# Nanobody edits against a mango lipid-transfer protein-like target

The target is a non-specific lipid-transfer protein-like protein from Mangifera indica: MNRLIGLLTILAFLTRPALTAPSCSTVKQQLVPCLGFIKDITDRPSDSCCSGTKEIGDQTKTQGDRQAICECLKNILAVAGTYDKNRIPQIPKTCGVPISLPPIDSSTDCSEAITEYVF

Starting nanobody, numbered sequentially along the chain: EVQLVESGGGLVQPGGSLRLSCAASGRTSRIEVMAWFRQAPGQEREFVAGIDFGFDAKLYADSVRGRFTNSRDNSKNTLYLQMNSLRAEDTAVYYCAARLLSPDRNIPGLRRLSYWGQGTLVTVSS

Predicted starting complex, target first:
């Protein structure tokens, strides 16, 4: 009876690849369709904005993921020019994505910024 | 102060193409957004396409994505809209609009766009 084979198969099941959060460049690309709404050019998020928001939401599983996305958004928006920070939390609500975003600017505290939008 | 002048409108058959131009003059170095809007008779003005200069990003309404392409020529302060595969529902007056960079970058309740051209008529009809 070969216990080494059984142990190796158990270890293989325990060492699956971790799901990686999207890079900040990916987050920026997903944010671009939302700029019309964030900058008050349009009255609501486009379909492309909502699709990108859903994709980010699907990849945001842990508090660490949420905090990393928040820090990404702070850095991206720091060079965005003129925008309405209060439109940012409206995007997931309007798009039906179950995440909660605060208004985001340079003063936002990302340690508590994004929570699961279920309550 | 910025002035915007549109040109290139006209009559075209369905499936045809037109290219609109918007020449900007005045304090153009402060422009952060230039955009195209359109208004059909009895309808509200709607966003068509735009360029965000800070992100160097091209923005499109869902109804025109894949058919319209906007671009700019910074040396001429000109925004272009290439309109392909035109449909009857694209018939409208097309307006160029712009906003200047605000000293206060994240102002709640921003005005949408402060400067508007006179418009150029596009008619898509057989």
């Amino acid at each position: 009876m070969n216990r080494l084979i059984g142990l190796l198969t158990i270890l293989a099941f325990l060492t699956r690849p971790a799901l990686t959060a999207p890079s900040c460049s990916t987050v920026k690309q997903q944010l671009v369709p939302c700029l019309g709404f964030i900058k008050d050019i349009t009255d609501r998020p486009s379909d492309s904005c909502c699709s990108g928001t859903k994709e980010i939401g699907d990849q945001t599983k842990t508090q660490g993921d949420r905090q990393a996305i928040c820090e990404c958004l702070k850095n991206i928006l720091a060079v965005a020019g003129t925008y309405d920070k209060n439109r940012i939390p409206q995007i997931p609500k309007t798009c039906g994505v179950p995440i909660s975003l605060p208004p985001i600017d340079s003063s936002t505290d990302c340690s508590e910024a994004i929570t699961e939008y279920v309550f | 102060e910025v002035q915007l002048v549109e040109s290139g409108g006209g009559l075209v058959q369905p499936g045809g193409s037109l290219r609109l131009s918007c020449a900007a003059s005045g304090r153009t170095s402060r422009i952060e957004v230039m955009a195209w809007f359109r208004q059909a008779p009895g309808q509200e003005r709607e966003f068509v396409a735009g360029i965000d200069f800070g992100f160097d990003a091209k923005l499109y309404a869902d109804s025109v994505r894949g058919r319209f392409t906007n671009s700019r020529d910074n040396s001429k302060n000109t925004l272009y809209l290439q309109m392909n595969s035109l449909r009857a529902e694209d018939t409208a007056v097309y307006y160029c609009a712009a906003r200047l960079l605000s000293p206060d970058r994240n102002i709640p309740g921003l005005r949408r766009l402060s400067y508007w051209g006179q418009g150029t008529l596009v008619t898509v009809s057989s």

All structures and outcomes here are computational predictions, not experimental measurements.

## CDR contacts with target residues 28–43 and 76–84

The first mutant combines F to Y at position 55 and A to V at position 57 (CDR2) with L to F at position 101 and G to K at position 109 (CDR3). Relative to the starting template, it is predicted to be a much poorer binder. The more polar Y55 loses the nonpolar target residues L35 and I76, while V57 still meets target V32. Binder contacts with target G81, T82 and D84 also disappear, so no single edit can be blamed.

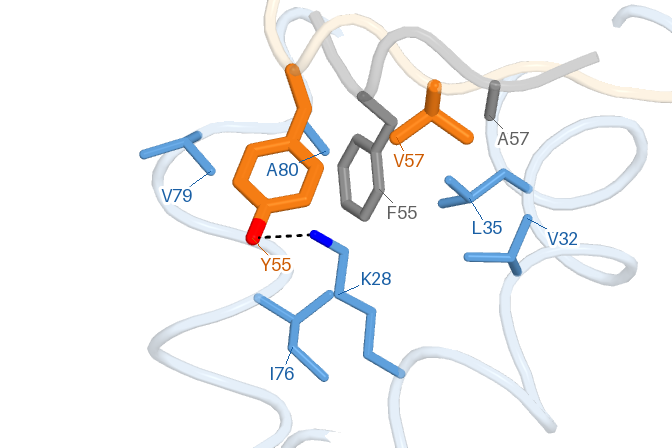
F to Y at position 55 and A to V at position 57 beside target V32, L35 and I76, with old side chains gray, new ones orange and target residues blue. The close-ups each come from a single predicted structure, whose polar contacts are dashed; some don't hold up in repeat predictions, and the text doesn't count them.

Carrying V to I at position 33 (CDR1) and, in CDR3, S to G at position 102, R to M at position 105 and R to V at position 111, the binder is expected to attach about as firmly as the template. I33 keeps target I41 and adds K39, while G102 and M105 give up hydrogen bonds to the target's 78–83 stretch. Gains and losses may cancel, but the template stays.

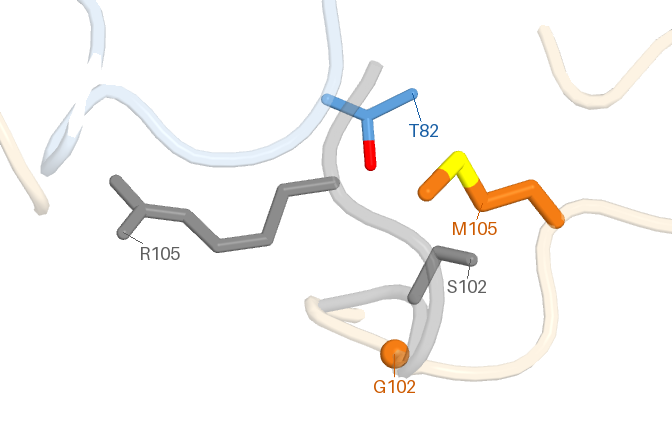
R to M at position 105 and S to G at position 102 near target T82, with the old binder overlaid on the new pose.

The mutant with V to Y at position 33, modelled with the target, appears to be a weaker binder. The ring retains valine's contact with target I41 and reaches target K39, but binder E32 loses its salt bridge to that lysine. A bulky residue may crowd this spot.

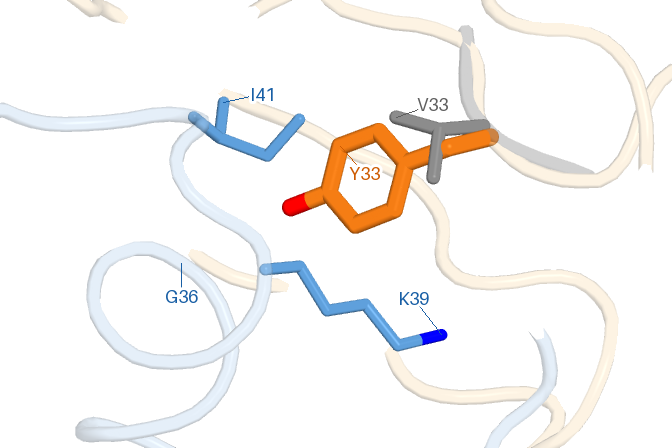
V to Y at position 33 beside target G36, K39 and I41.

With I to L at position 107 in CDR3, the predicted grip is essentially unchanged. Either isomer only grazes target Y83 and D84, which may explain the indifference, and the template keeps isoleucine.

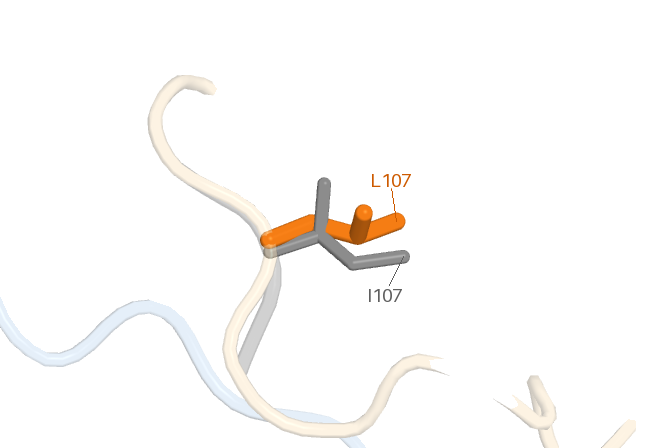
I to L at position 107, with no target residue close enough to draw.

The mutant with D to E at position 52 in CDR2 is predicted to engage the target more strongly than the template. Glutamate preserves the salt bridge to target K39, and its extra methylene plausibly supplies the reach for a new contact with target L35. Nearby, binder F55 gains target V79 and binder L59 gains target P33. This mutant becomes the template.

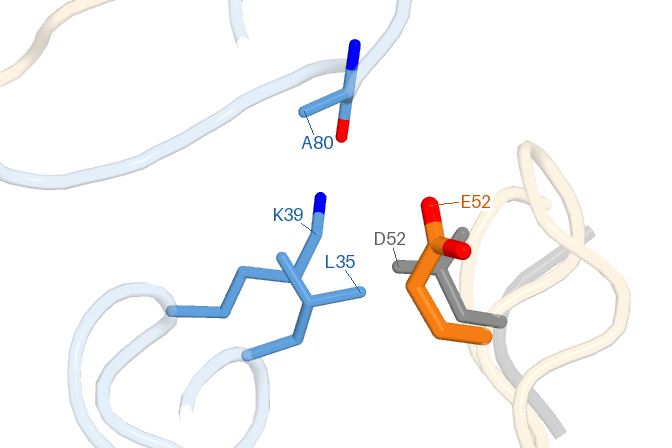
D to E at position 52 with target L35, K39 and A80.

Relative to this template, R to T at position 105 gives an equivalent binder in the model and is not kept. Threonine loses arginine's hydrogen bonds to the backbone of target L77 and A78, but the main-chain bond to target Y83 survives. The long side chain seems dispensable.

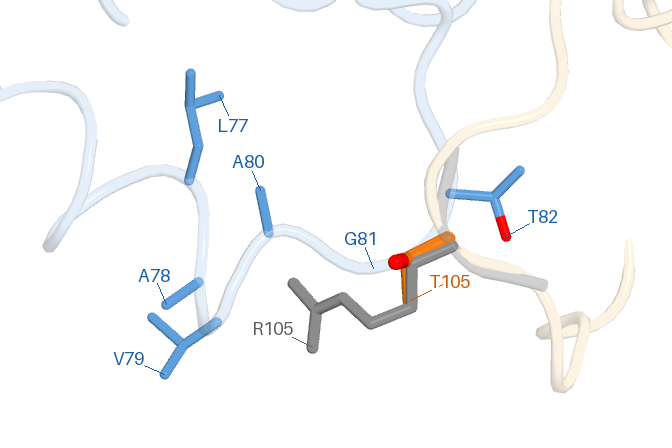
R to T at position 105 along target residues 77–82.

## The surface around target I41

Carrying V to R at position 33, the binder is expected to attach far less firmly. No reliable pose emerges, so contacts cannot explain the result. Valine rests on target I41, and a long cation would plausibly fit poorly there, close to the positive target K39.

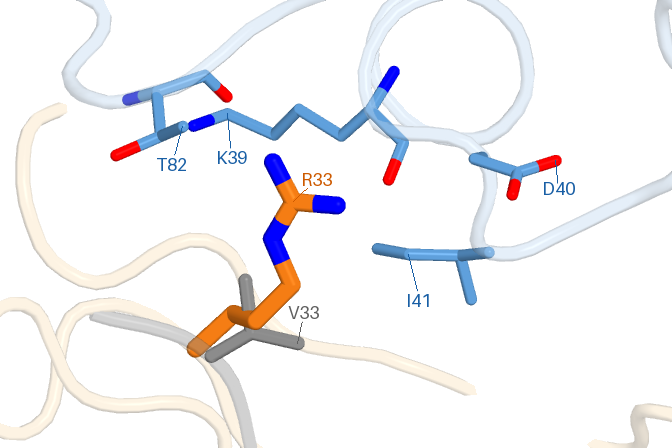
V to R at position 33 near target K39 and I41, with the mutant overlaid on the earlier pose.

The mutant with L to R at position 59 in CDR2 appears in the model to be a much weaker binder, and its placement is also uncertain. Leucine touches target P33 on a largely nonpolar helix face, which probably offers little compensation for burying a charge.

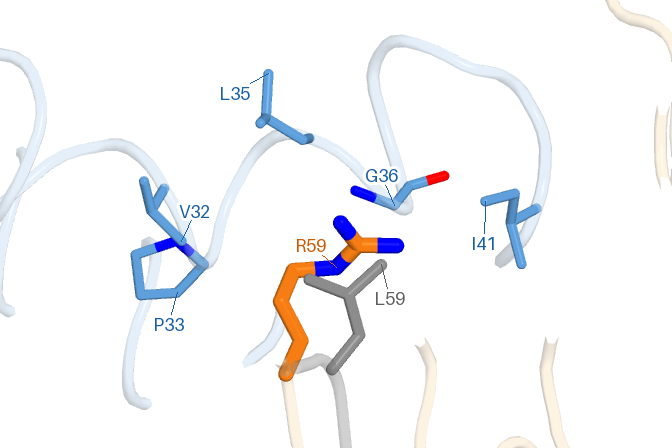
L to R at position 59 near target P33, L35 and I41.

With R to K at position 112 in CDR3, the computed grip is neither tighter nor looser. Lysine loses arginine's contact with target D40 and its salt bridge to target D43, suggesting that these contribute little. The template keeps arginine.

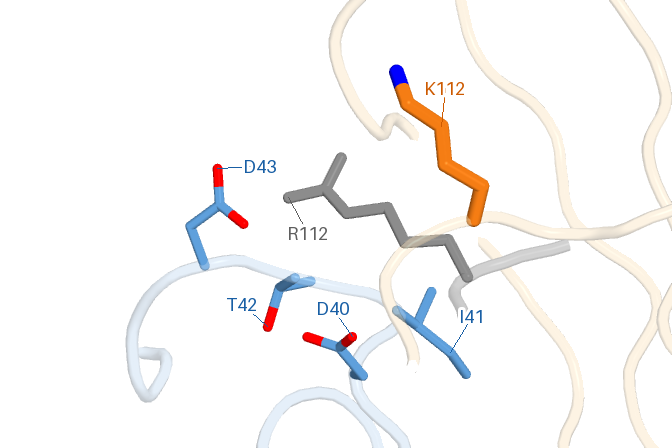
R to K at position 112 beside target D40 and D43.

The mutant with L to F at position 59 is predicted to engage the target more strongly. The ring trades target P33 for L35, G36 and I41, while binder F37 and A57 regain target I41 and V32, respectively. A broad hydrophobic side chain probably covers this face better than leucine or arginine, especially over the side-chain-free target G36. F59 joins E52 in the template.

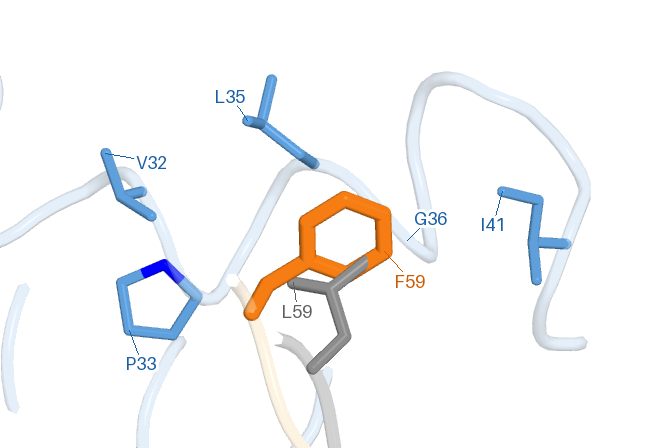
L to F at position 59 against target L35, G36 and I41.

## Target K39 and the loop around T82

The next mutant has L to D at position 100, L to K at position 101, S to R at position 102 and L to I at position 113, all in CDR3. Relative to the template, it is a poorer binder in the prediction. K101 loses leucine's packing against target G81, D100 and I113 make no lasting contact, and R102 keeps the main-chain bond to target T82. Binder R105 loses its bond to target Y83. The new charges may unsettle CDR3, though their effects cannot be separated.

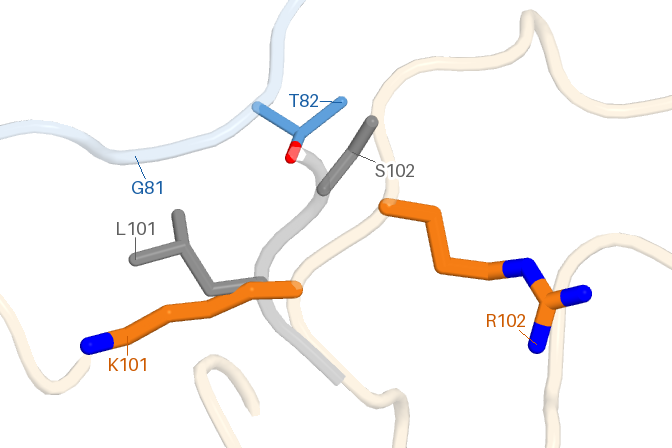
S to R at position 102 and L to K at position 101 near target G81 and T82.

Carrying E to D at position 32 in CDR1, the binder is expected to attach with similar firmness. The shorter acid still pairs with target K39 and bonds to the backbone of target T82. Binder E52 loses its own salt bridge to that lysine at no evident cost, and the template is unchanged.

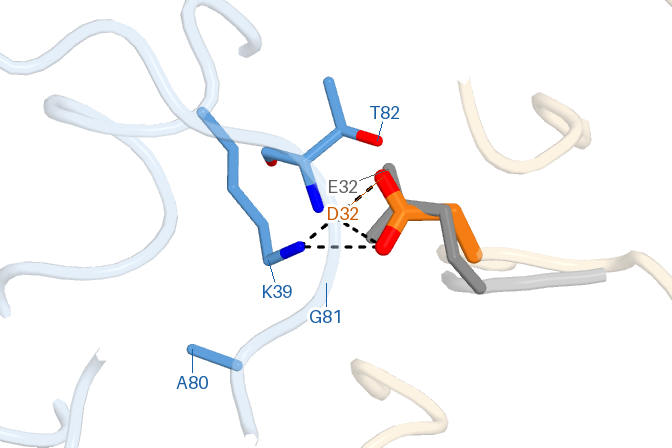
E to D at position 32 with target K39 and T82.

The mutant with R to Y at position 105, modelled in the complex, appears to be a weaker binder. Tyrosine lies against target G81 and T82 and loses the hydrogen bonds to target A78 and Y83. Methionine also lost these in a mutant that fared like its template, so the rigid ring itself may be the problem.

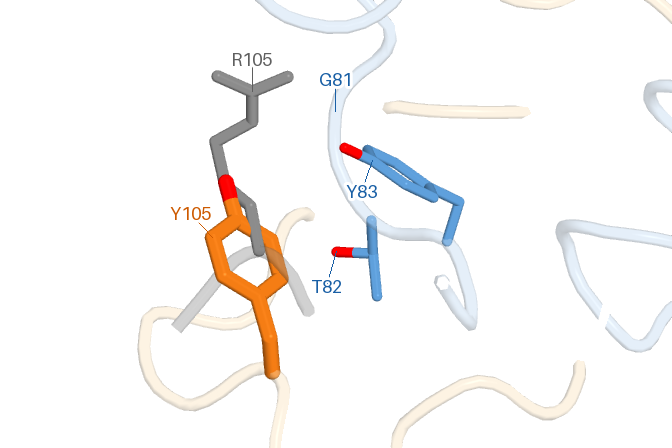
R to Y at position 105 near target G81, T82 and Y83, with the old binder overlaid on the new pose.

With V to Y at position 33, now alongside E52 and F59, the predicted grip is much looser. Tyrosine still touches target I41, but binder E52 loses target A80 and framework D62 loses target S46 and S48. These distant changes suggest that the ring shifts the binder's seating.

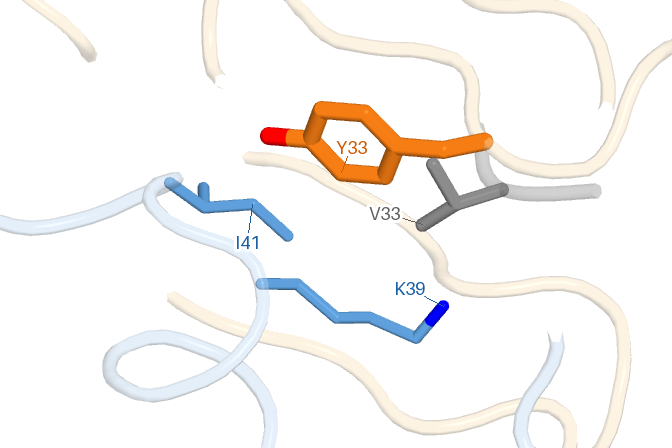
V to Y at position 33 beside target K39 and I41 in the E52 and F59 background.

The mutant with G to D at position 54 in CDR2 is predicted to engage the target far less strongly. Where glycine only brushes target V79, aspartate adds a salt bridge to target K39 and a hydrogen bond to the backbone of target G81. However, binder F37, E52 and A57 lose packing contacts. Another acid near binder E32 and E52 may be too many, or the loop may need glycine's flexibility.

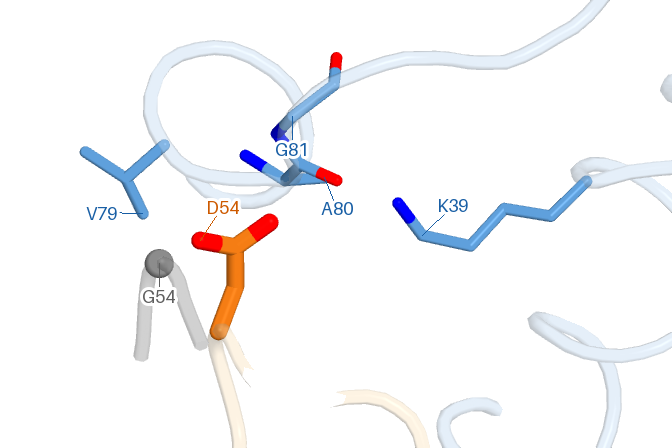
G to D at position 54 with target K39, V79, A80 and G81.

Another mutant combines E to D at position 32, F to L at position 55, S to Q at position 102 and R to K at position 105. Relative to the template, it is predicted to be a better binder. D32 adds target G81, L55 releases target K28 but keeps the hydrophobic patch, and Q102 packs against target T82. K105 bonds to the backbone of target L77, A78 and A80, where carbonyls plausibly suit its ammonium group. D32 alone was neutral and the others are not tested singly, so the credit is shared. All four edits enter the template.

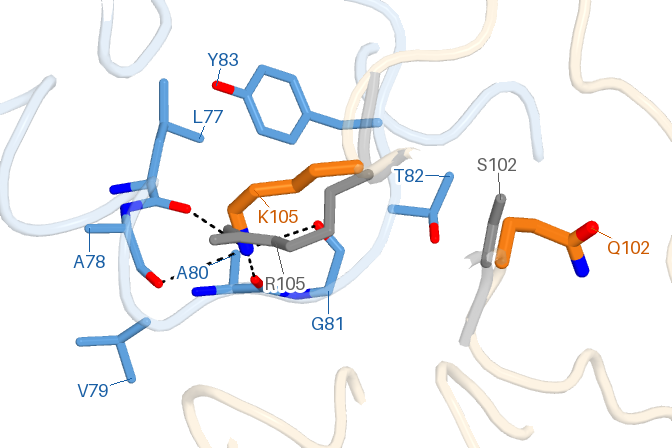
R to K at position 105 and S to Q at position 102 along target residues 77–83.

Carrying I to L at position 107 on this template, the binder is expected to attach about as firmly. Position 107 loses its main-chain bond to target Y83, and binder K105 loses some packing. Neither seems essential, and isoleucine stays.

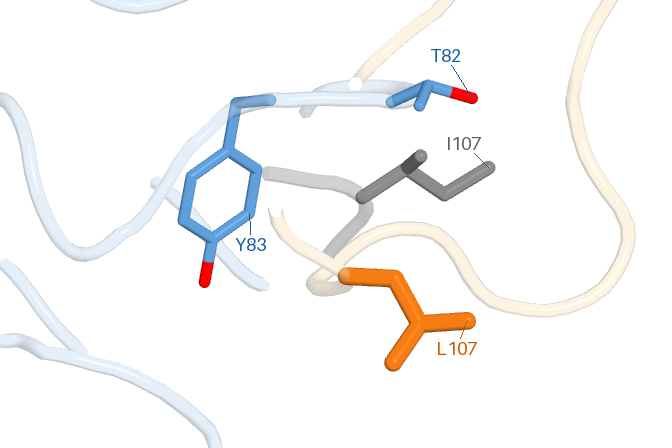
I to L at position 107 near target T82 and Y83.

## What the predictions favor

The best design carries D32, E52, L55, F59, Q102 and K105, and is predicted to bind far better than the start, with a confidently modelled interface: EVQLVESGGGLVQPGGSLRLSCAASGRTSRIDVMAWFRQAPGQEREFVAGIEFGLDAKFYADSVRGRFTNSRDNSKNTLYLQMNSLRAEDTAVYYCAARLLQPDKNIPGLRRLSYWGQGTLVTVSS

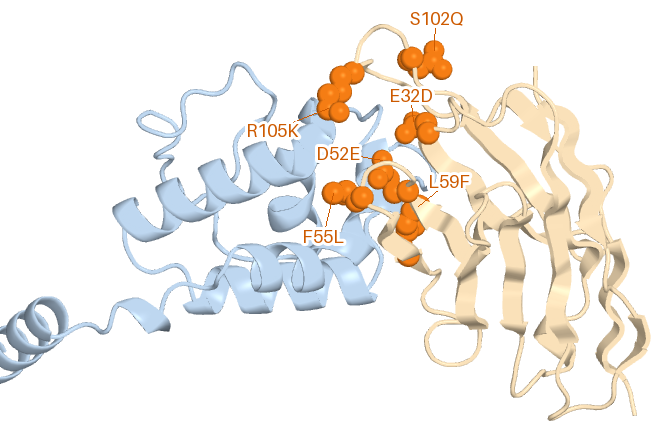
The final complex, with the target pale blue, the binder pale orange and side chains that differ from the start as orange spheres.

The predictions favor acids at binder positions 32 and 52 around target K39, with either length tolerated at 32 and glutamate preferred at 52. They favor hydrophobic cover of the neighbouring surface: phenylalanine at 59 over target L35 and G36, leucine or phenylalanine at 55 against target L35, I76, V79 and A80, and a compact aliphatic residue at 33. That residue joins framework F37 and F47 on target I41.

CDR3 holds target residues 77–85 largely through backbone hydrogen bonds. Lysine at 105 and glutamine at 102 fit here as part of a combination, while conservative edits at 107 and 112 matter little.

The models disfavor tyrosine or arginine at 33, arginine at 59, tyrosine at 105 and aspartate in place of glycine at 54. Position 54 shows that even a new salt bridge can come with weaker predicted binding.